Side-chain replacements in a minibinder against an antitoxin

A phenylalanine at the end of a helix, with a second phenylalanine beside it, marked the site on the antitoxin target. Around it, leucines and other nonpolar residues were mixed with many acidic ones.

The target sequence was: MTTLSITEASRSGLSALVAAAEEGHDTALSRHGKVVAEVVSAQEIARLRQDRETLRDAALVMARFATDSGVRTTLDEAMEFFNLDRAELEAENAEEAKSADS

The starting design, a 76-residue helical minibinder, was: SEAERIRRENMHRLALLDRIGRKKGIMVSLVKQAILITRAAILNPKVTQESVEILLNTLINWLIEKGREKARRANQ

This is the structural model for those sequences.
């Protein structure tokens, strides 16, 4: 990672900073000798946001597993919630299994 | 055997959960991974049926929660 002051970054030009970020070479921006921002690609930040959401969901799932109340929701209750028919779902799974075997 | 019957029933339940998630478009990456982990747990003879029931119930409730989230976003 390259660190530039705000002044140095301005002299390098925005296009150069953006191009470097798109190639995976992030630039840290400093003010008074302290890093205060970074230039990262839109693709990288989107992936980091997705990873954060994934980790949050994983923590919630693990917390619910560890604190099981003993209350159970049946598969039929879930199908009712989603307005789905058990027989139709079973038929779809059976058809997919035949395609996988062939 | 009783163990084979239980395993087959658990696998069937997991397959239906997978189908529900796919039909409702709520199969995010973590849900897919949780289904794979649950499948491995069902096939592992050292994993108790109580643990399998907790995993399946957790998945069921999580799918419902994701369905509610999707419905709320569609209404905004």
């Amino acid at each position: 990672m390259t660190t530039l002051s705000i002044t140095e970054a301005s002299r390098s030009g925005l296009s150069a900073l953006v191009a470097a970020a798109e190639e995976g070479h992030d630039t840290a921006l400093s003010r008074h000798g302290k890093v205060v921002a970074e230039v990262v690609s839109a693709q990288e930040i989107a992936r980091l946001r997705q990873d954060r959401e994934t980790l949050r969901d994983a923590a919630l799932v693990m917390a619910r597993f560890a604190t099981d109340s003993g209350v159970r929701t049946t598969l039929d209750e879930a199908m009712e919630f989603f307005n789905l028919d058990r027989a139709e779902l079973e038929a779809e799974n059976a058809e997919e299994a035949k395609s996988a075997d062939s | 055997s009783e163990a084979e019957r239980i395993r087959r029933e658990n696998m069937h339940r997991l397959a239906l959960l997978d189908r529900i998630g796919r039909k409702k478009g709520i199969m995010v990456s973590l849900v897919k991974q949780a289904i794979l982990i649950t499948r491995a747990a069902i096939l592992n003879p050292k994993v108790t049926q109580e643990s399998v029931e907790i995993l399946l119930n957790t998945l069921i409730n999580w799918l419902i929660e994701k369905g509610r989230e999707k419905a709320r976003r569609a209404n905004q």

Every structure and outcome described here was computed, and none was measured. Each variant was made from the current lead and compared with it. Replacements were always in the binder, and the contact partners named for them belong to the target.

R22K seemed not to matter for predicted binding. Arg22, in the binder's first helix, formed a salt bridge with target Glu96, and lysine kept it, which suggested that either positive side chain would serve. The starting design remained the current lead.

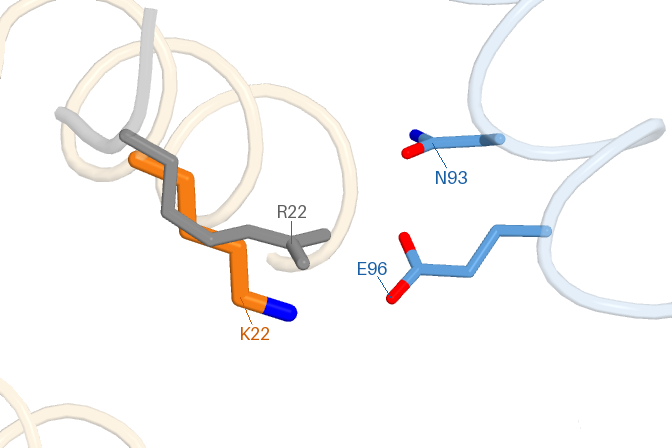
R22K is shown with the old side chain in gray, the new one in orange, and target Asn93 and Glu96 in blue. Only one of the repeated predictions is pictured each time, with dashes for its possible hydrogen bonds; only those that persist from model to model count as bonds in the text.

The model indicated that L16Y, R22K and K24W together greatly weakened the interface. Binder Leu16 had rested against target Leu75, Leu89 and Glu90, while Lys24 lay on Phe82 and Leu84 and hydrogen-bonded to the Phe82 backbone. The variant could not be placed reliably. Since R22K alone was neutral, suspicion fell on one or both bulky aromatics.

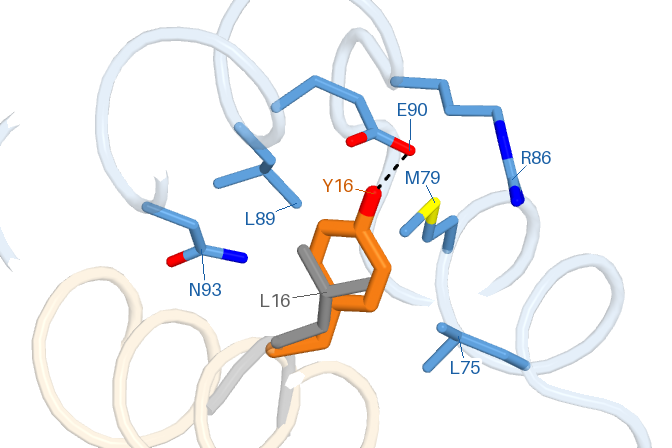
L16Y is shown with target Leu75, Met79, Leu89 and Glu90.

Introducing R19P gave a steep decline in predicted binding. Binder Arg19 had formed salt bridges with target Glu92 and Glu96, hydrogen-bonded to Asn93 and touched Leu89. No dependable complex emerged with proline, which lacks the charge and probably also disturbed the first helix.

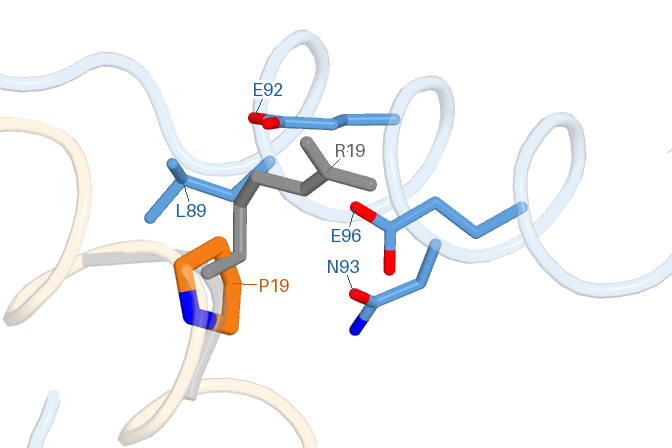
R19P is shown with target Leu89, Glu92, Asn93 and Glu96.

With K24R, predicted binding moved in neither direction. Arginine preserved the lysine's contacts with target Phe82 and Leu84 and added a hydrogen bond to the Asn83 backbone. Either long, basic side chain apparently sufficed, and Lys24 was retained.

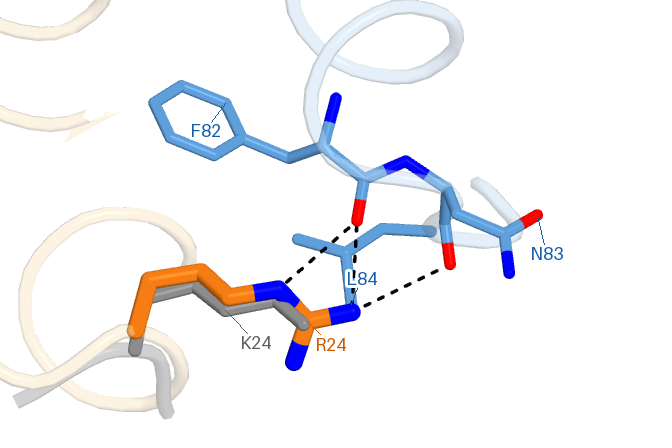
K24R is shown with target Phe82, Asn83 and Leu84.

I64W seemed to hurt predicted binding. Ile64, in the binder's third helix, had sat against target Ala78 and Phe81. The tryptophan variant had no trustworthy placement, so crowding by the larger ring was only a possible explanation.

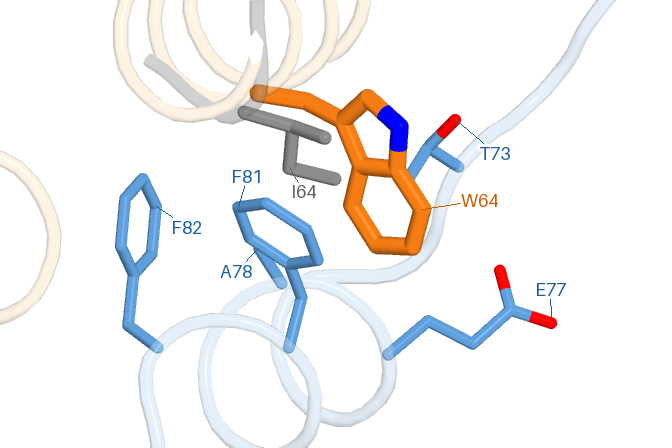
I64W is shown with target Thr73, Ala78, Phe81 and Phe82.

According to the model, L16F, E53M and N57H together weakened the interface. Binder Phe16 reached target Met79 and Arg86 but left Leu89, and Met53 gave up a marginal contact with Arg72. Binder Asn57 had hydrogen-bonded to the backbone of both Val71 and Thr73, whereas histidine held only the Thr73 bond. The binder's second helix gained contacts, but its His12 lost target Glu90. No single replacement could be blamed, and none was kept.

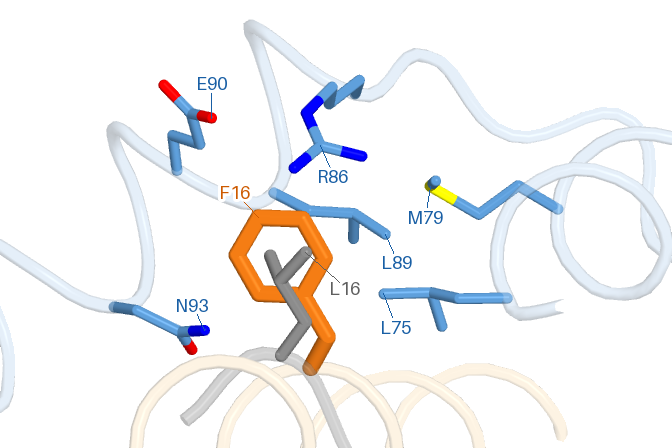
L16F is shown with target Leu75, Met79, Arg86, Leu89 and Glu90.

Introducing I26L, W62Y and R68L brought an improvement in predicted binding, and this variant became the current lead. Leu26, in a binder loop, still touched target Phe82. Tyr62 kept the contacts with Asp57 and Val61 and added a hydrogen bond to Asp57, while Leu68 offered Phe81 a nonpolar partner in place of a charged one. Either of the latter changes could have helped, but the three were not separated.

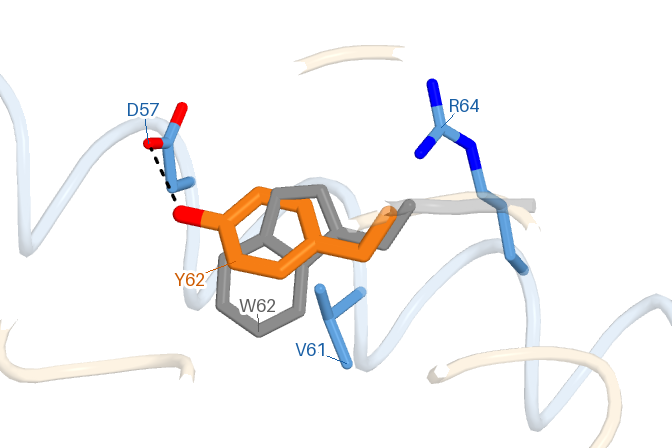
W62Y is shown with target Asp57, Val61 and Arg64.

E69Q appeared to make no difference to predicted binding. Binder Glu69 had been close to the like charge of target Glu53, and glutamine made no lasting contact. Any repulsion was presumably minor, and the replacement was not carried forward.

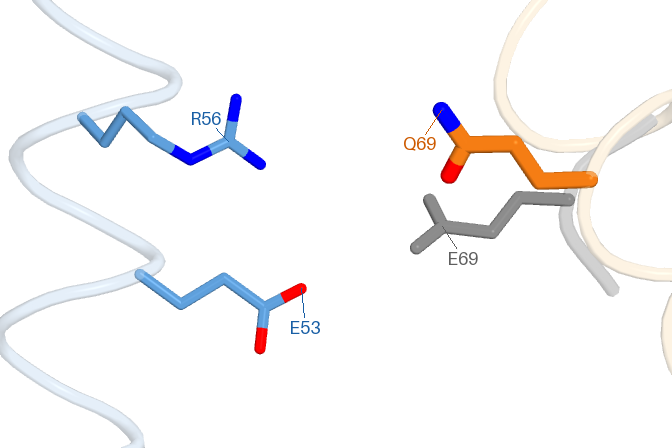
E69Q is shown with target Glu53 and Arg56.

L63G sent predicted binding sharply downward. Binder Leu63 had pressed against target Phe82, which glycine scarcely reached. The loss of nonpolar surface probably mattered, and glycine may also have loosened the third helix.

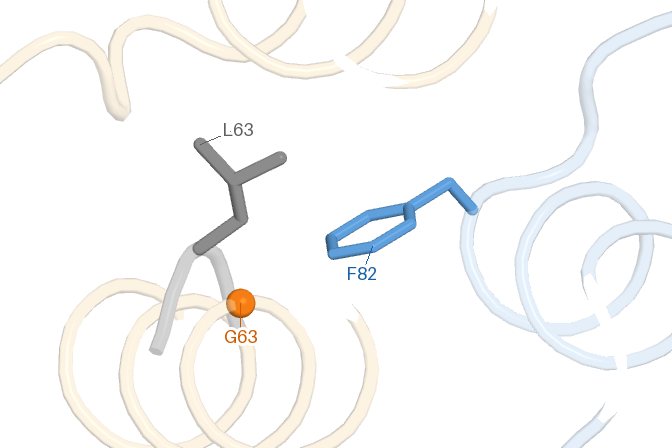
L63G is shown with target Phe82.

In the model, I64W on the current lead left the interface about as strong as before. Isoleucine had touched target Ala78, Phe81 and Phe82. Tryptophan added Thr73 and Glu77, but both it and binder Leu63 lost Phe82, perhaps an even trade. It was not kept, and its different outcome in the starting design suggested that the surrounding residues mattered.

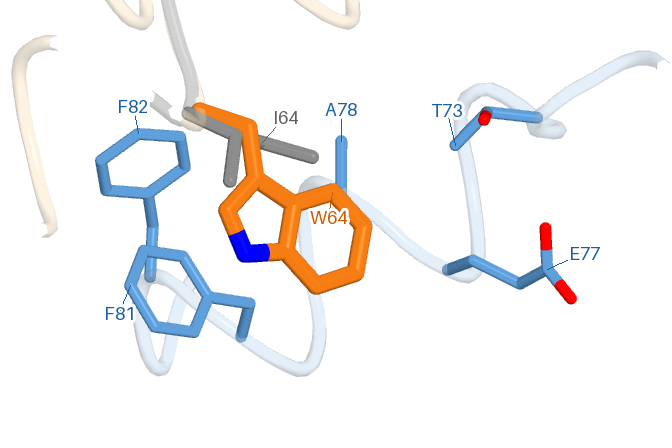
I64W is shown with target Thr73, Glu77, Ala78, Phe81 and Phe82.

Combining A15N, L17N and Y62R produced a large decline in predicted binding. Binder Ala15 had bonded through its backbone to target Asn93, Leu17 had covered Leu75, and Tyr62 had engaged Asp57 and Val61. The variant's position on the target was uncertain. Polar or charged groups plausibly spoiled the nonpolar contacts, though each replacement's share was unknown.

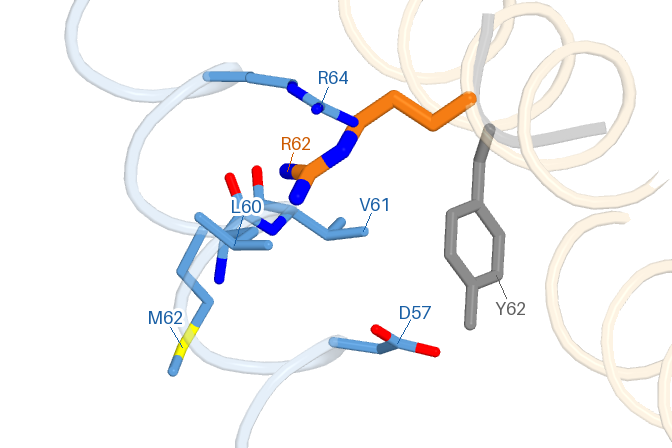
Y62R is shown with target Asp57, Val61 and Arg64, with the variant laid onto the earlier design's pose.

Y62K alone seemed to hurt predicted binding severely. Lysine left target Asp57 and Val61 and only grazed Arg64, Phe65 and Asp68, while binder Leu30 and Ile54 also lost contacts. Despite the nearby aspartates it formed no salt bridge, which suggested that this position preferred an uncharged, largely nonpolar side chain.

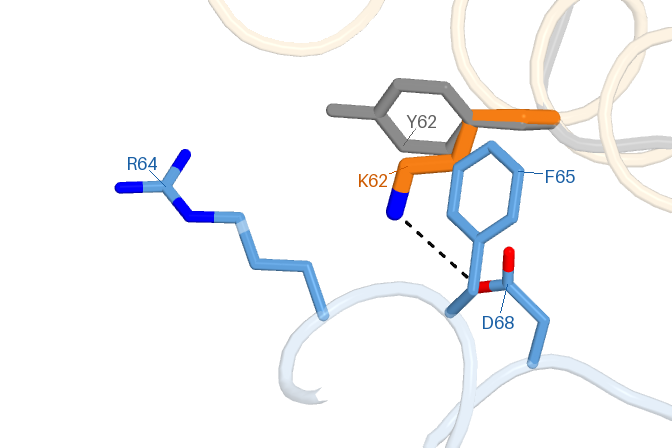
Y62K is shown with target Arg64, Phe65 and Asp68, with the old binder laid onto the new pose.

For I64Y, the direction of predicted binding was upward, and the variant became the current lead. Of the isoleucine's partners, tyrosine kept only target Phe81. Elsewhere, binder Ser29 and the Leu30 backbone gained hydrogen bonds to target Asp57, while binder Asn61 and Tyr62 lost theirs to Thr73 and Asp57, respectively. The local contacts did not explain the gain, although the binder may have settled differently.

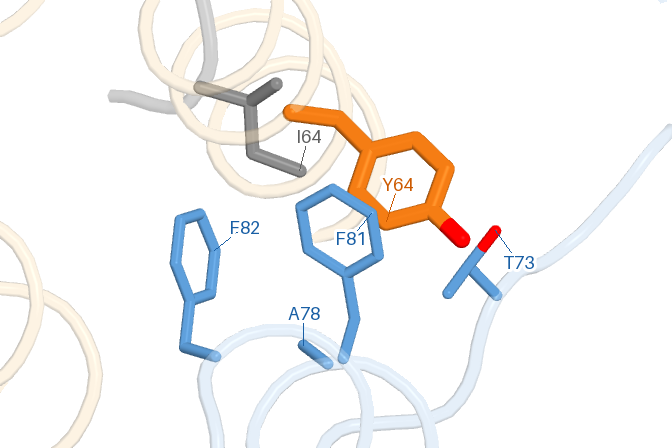
I64Y is shown with target Thr73, Ala78, Phe81 and Phe82.

The model indicated that N57W greatly weakened the interface. Tryptophan lay against target Arg72 and Thr73 but lost the asparagine's hydrogen bonds to the Val71 and Thr73 backbone. Consistent with the earlier histidine variant, a small amide appeared to suit this target loop better than a ring.

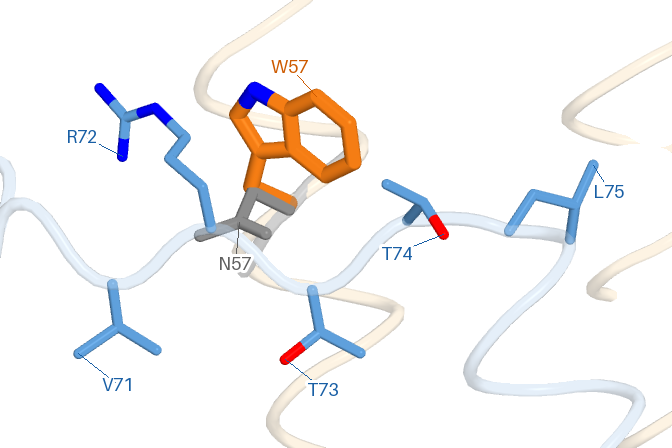
N57W is shown with target Val71, Arg72 and Thr73.

Introducing K24I led to a steep fall in predicted binding, and no reliable complex was obtained. Isoleucine's short, branched side chain could not donate the hydrogen bond that lysine and arginine both made to the target Phe82 backbone, a likely reason for the loss.

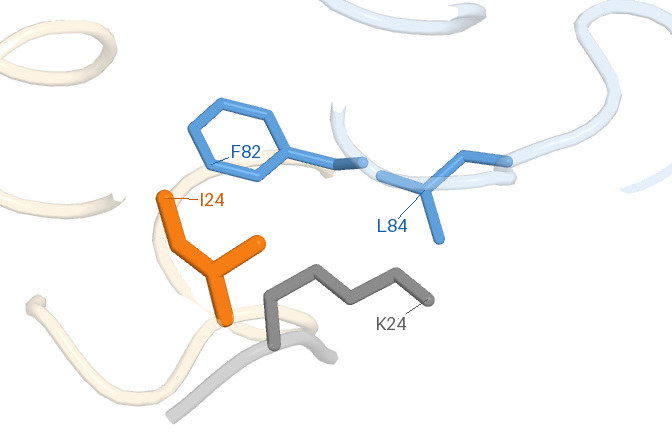
K24I is shown with target Phe82 and Leu84.

Y62I seemed to help predicted binding and was carried forward. By this stage, binder Tyr62 bonded to the backbone of target Leu60 and touched Val61 and Arg64, whereas isoleucine touched only Arg64. These contacts did not account for the improvement, but they implied that neither a ring nor a hydroxyl was required here.

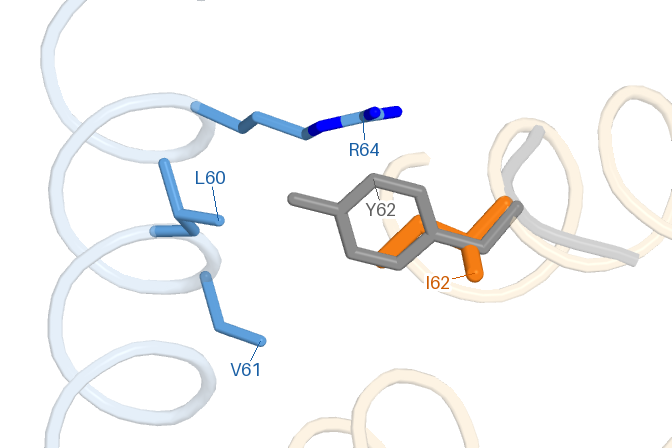
Y62I is shown with target Leu60, Val61 and Arg64.

L16I moved predicted binding neither up nor down. Isoleucine retained the contacts with target Leu75, Leu89 and Glu90 and added Met79. The two aliphatic side chains appeared interchangeable, and Leu16 stayed.

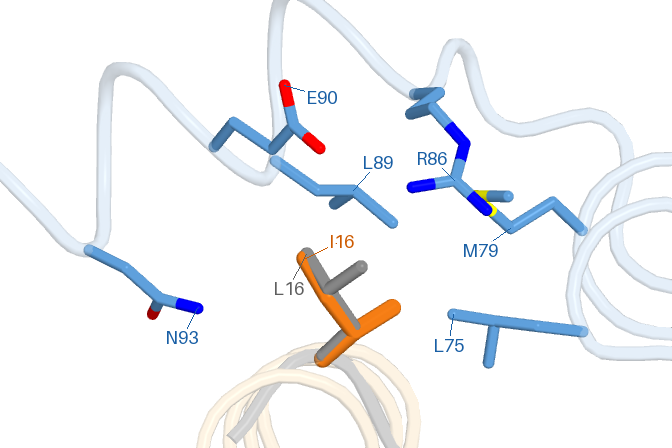
L16I is shown with target Leu75, Met79, Leu89 and Glu90.

The best design overall carried I26L, W62I, I64Y and R68L relative to the start, and its predicted binding was far better. In its confidently modelled interface, binder Tyr64 lay against target Thr73, Ala78, Phe81 and Phe82 and hydrogen-bonded to the Glu77 backbone.

Its sequence was: SEAERIRRENMHRLALLDRIGRKKGLMVSLVKQAILITRAAILNPKVTQESVEILLNTLINILYEKGLEKARRANQ

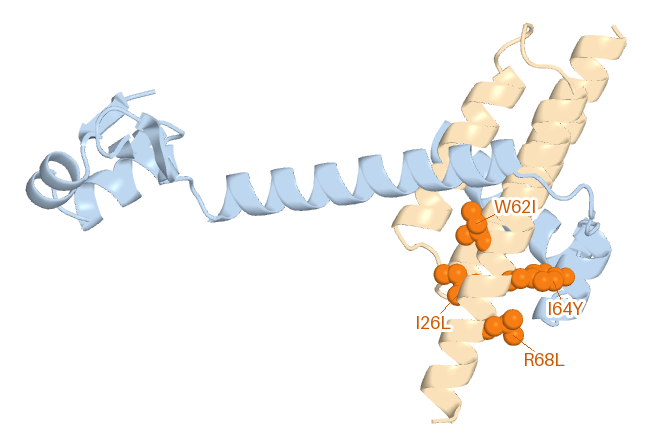
The whole final complex is shown with the target in pale blue, the binder in pale orange, and side chains that differ from the start as orange spheres.

Taken together, the predictions favored a binder that covered target Phe81 and Phe82 with leucine at 63 and tyrosine at 64, alongside leucines at 26 and 68 that were never tested singly. They favored an aliphatic residue at binder position 16 and an uncharged one at 62, where isoleucine did best. The preferred polar anchors were Asn57 against the target loop, lysine or arginine at 24 for the Phe82 backbone, and Arg19 facing Glu92 and Glu96, with either basic residue accepted at 22. The predictions disfavored proline at 19, glycine at 63, isoleucine at 24, tryptophan at 57 and positive charge at 62. Aromatics at 16 and asparagines at 15 and 17 remained suspect, having fared poorly only in combination with other replacements.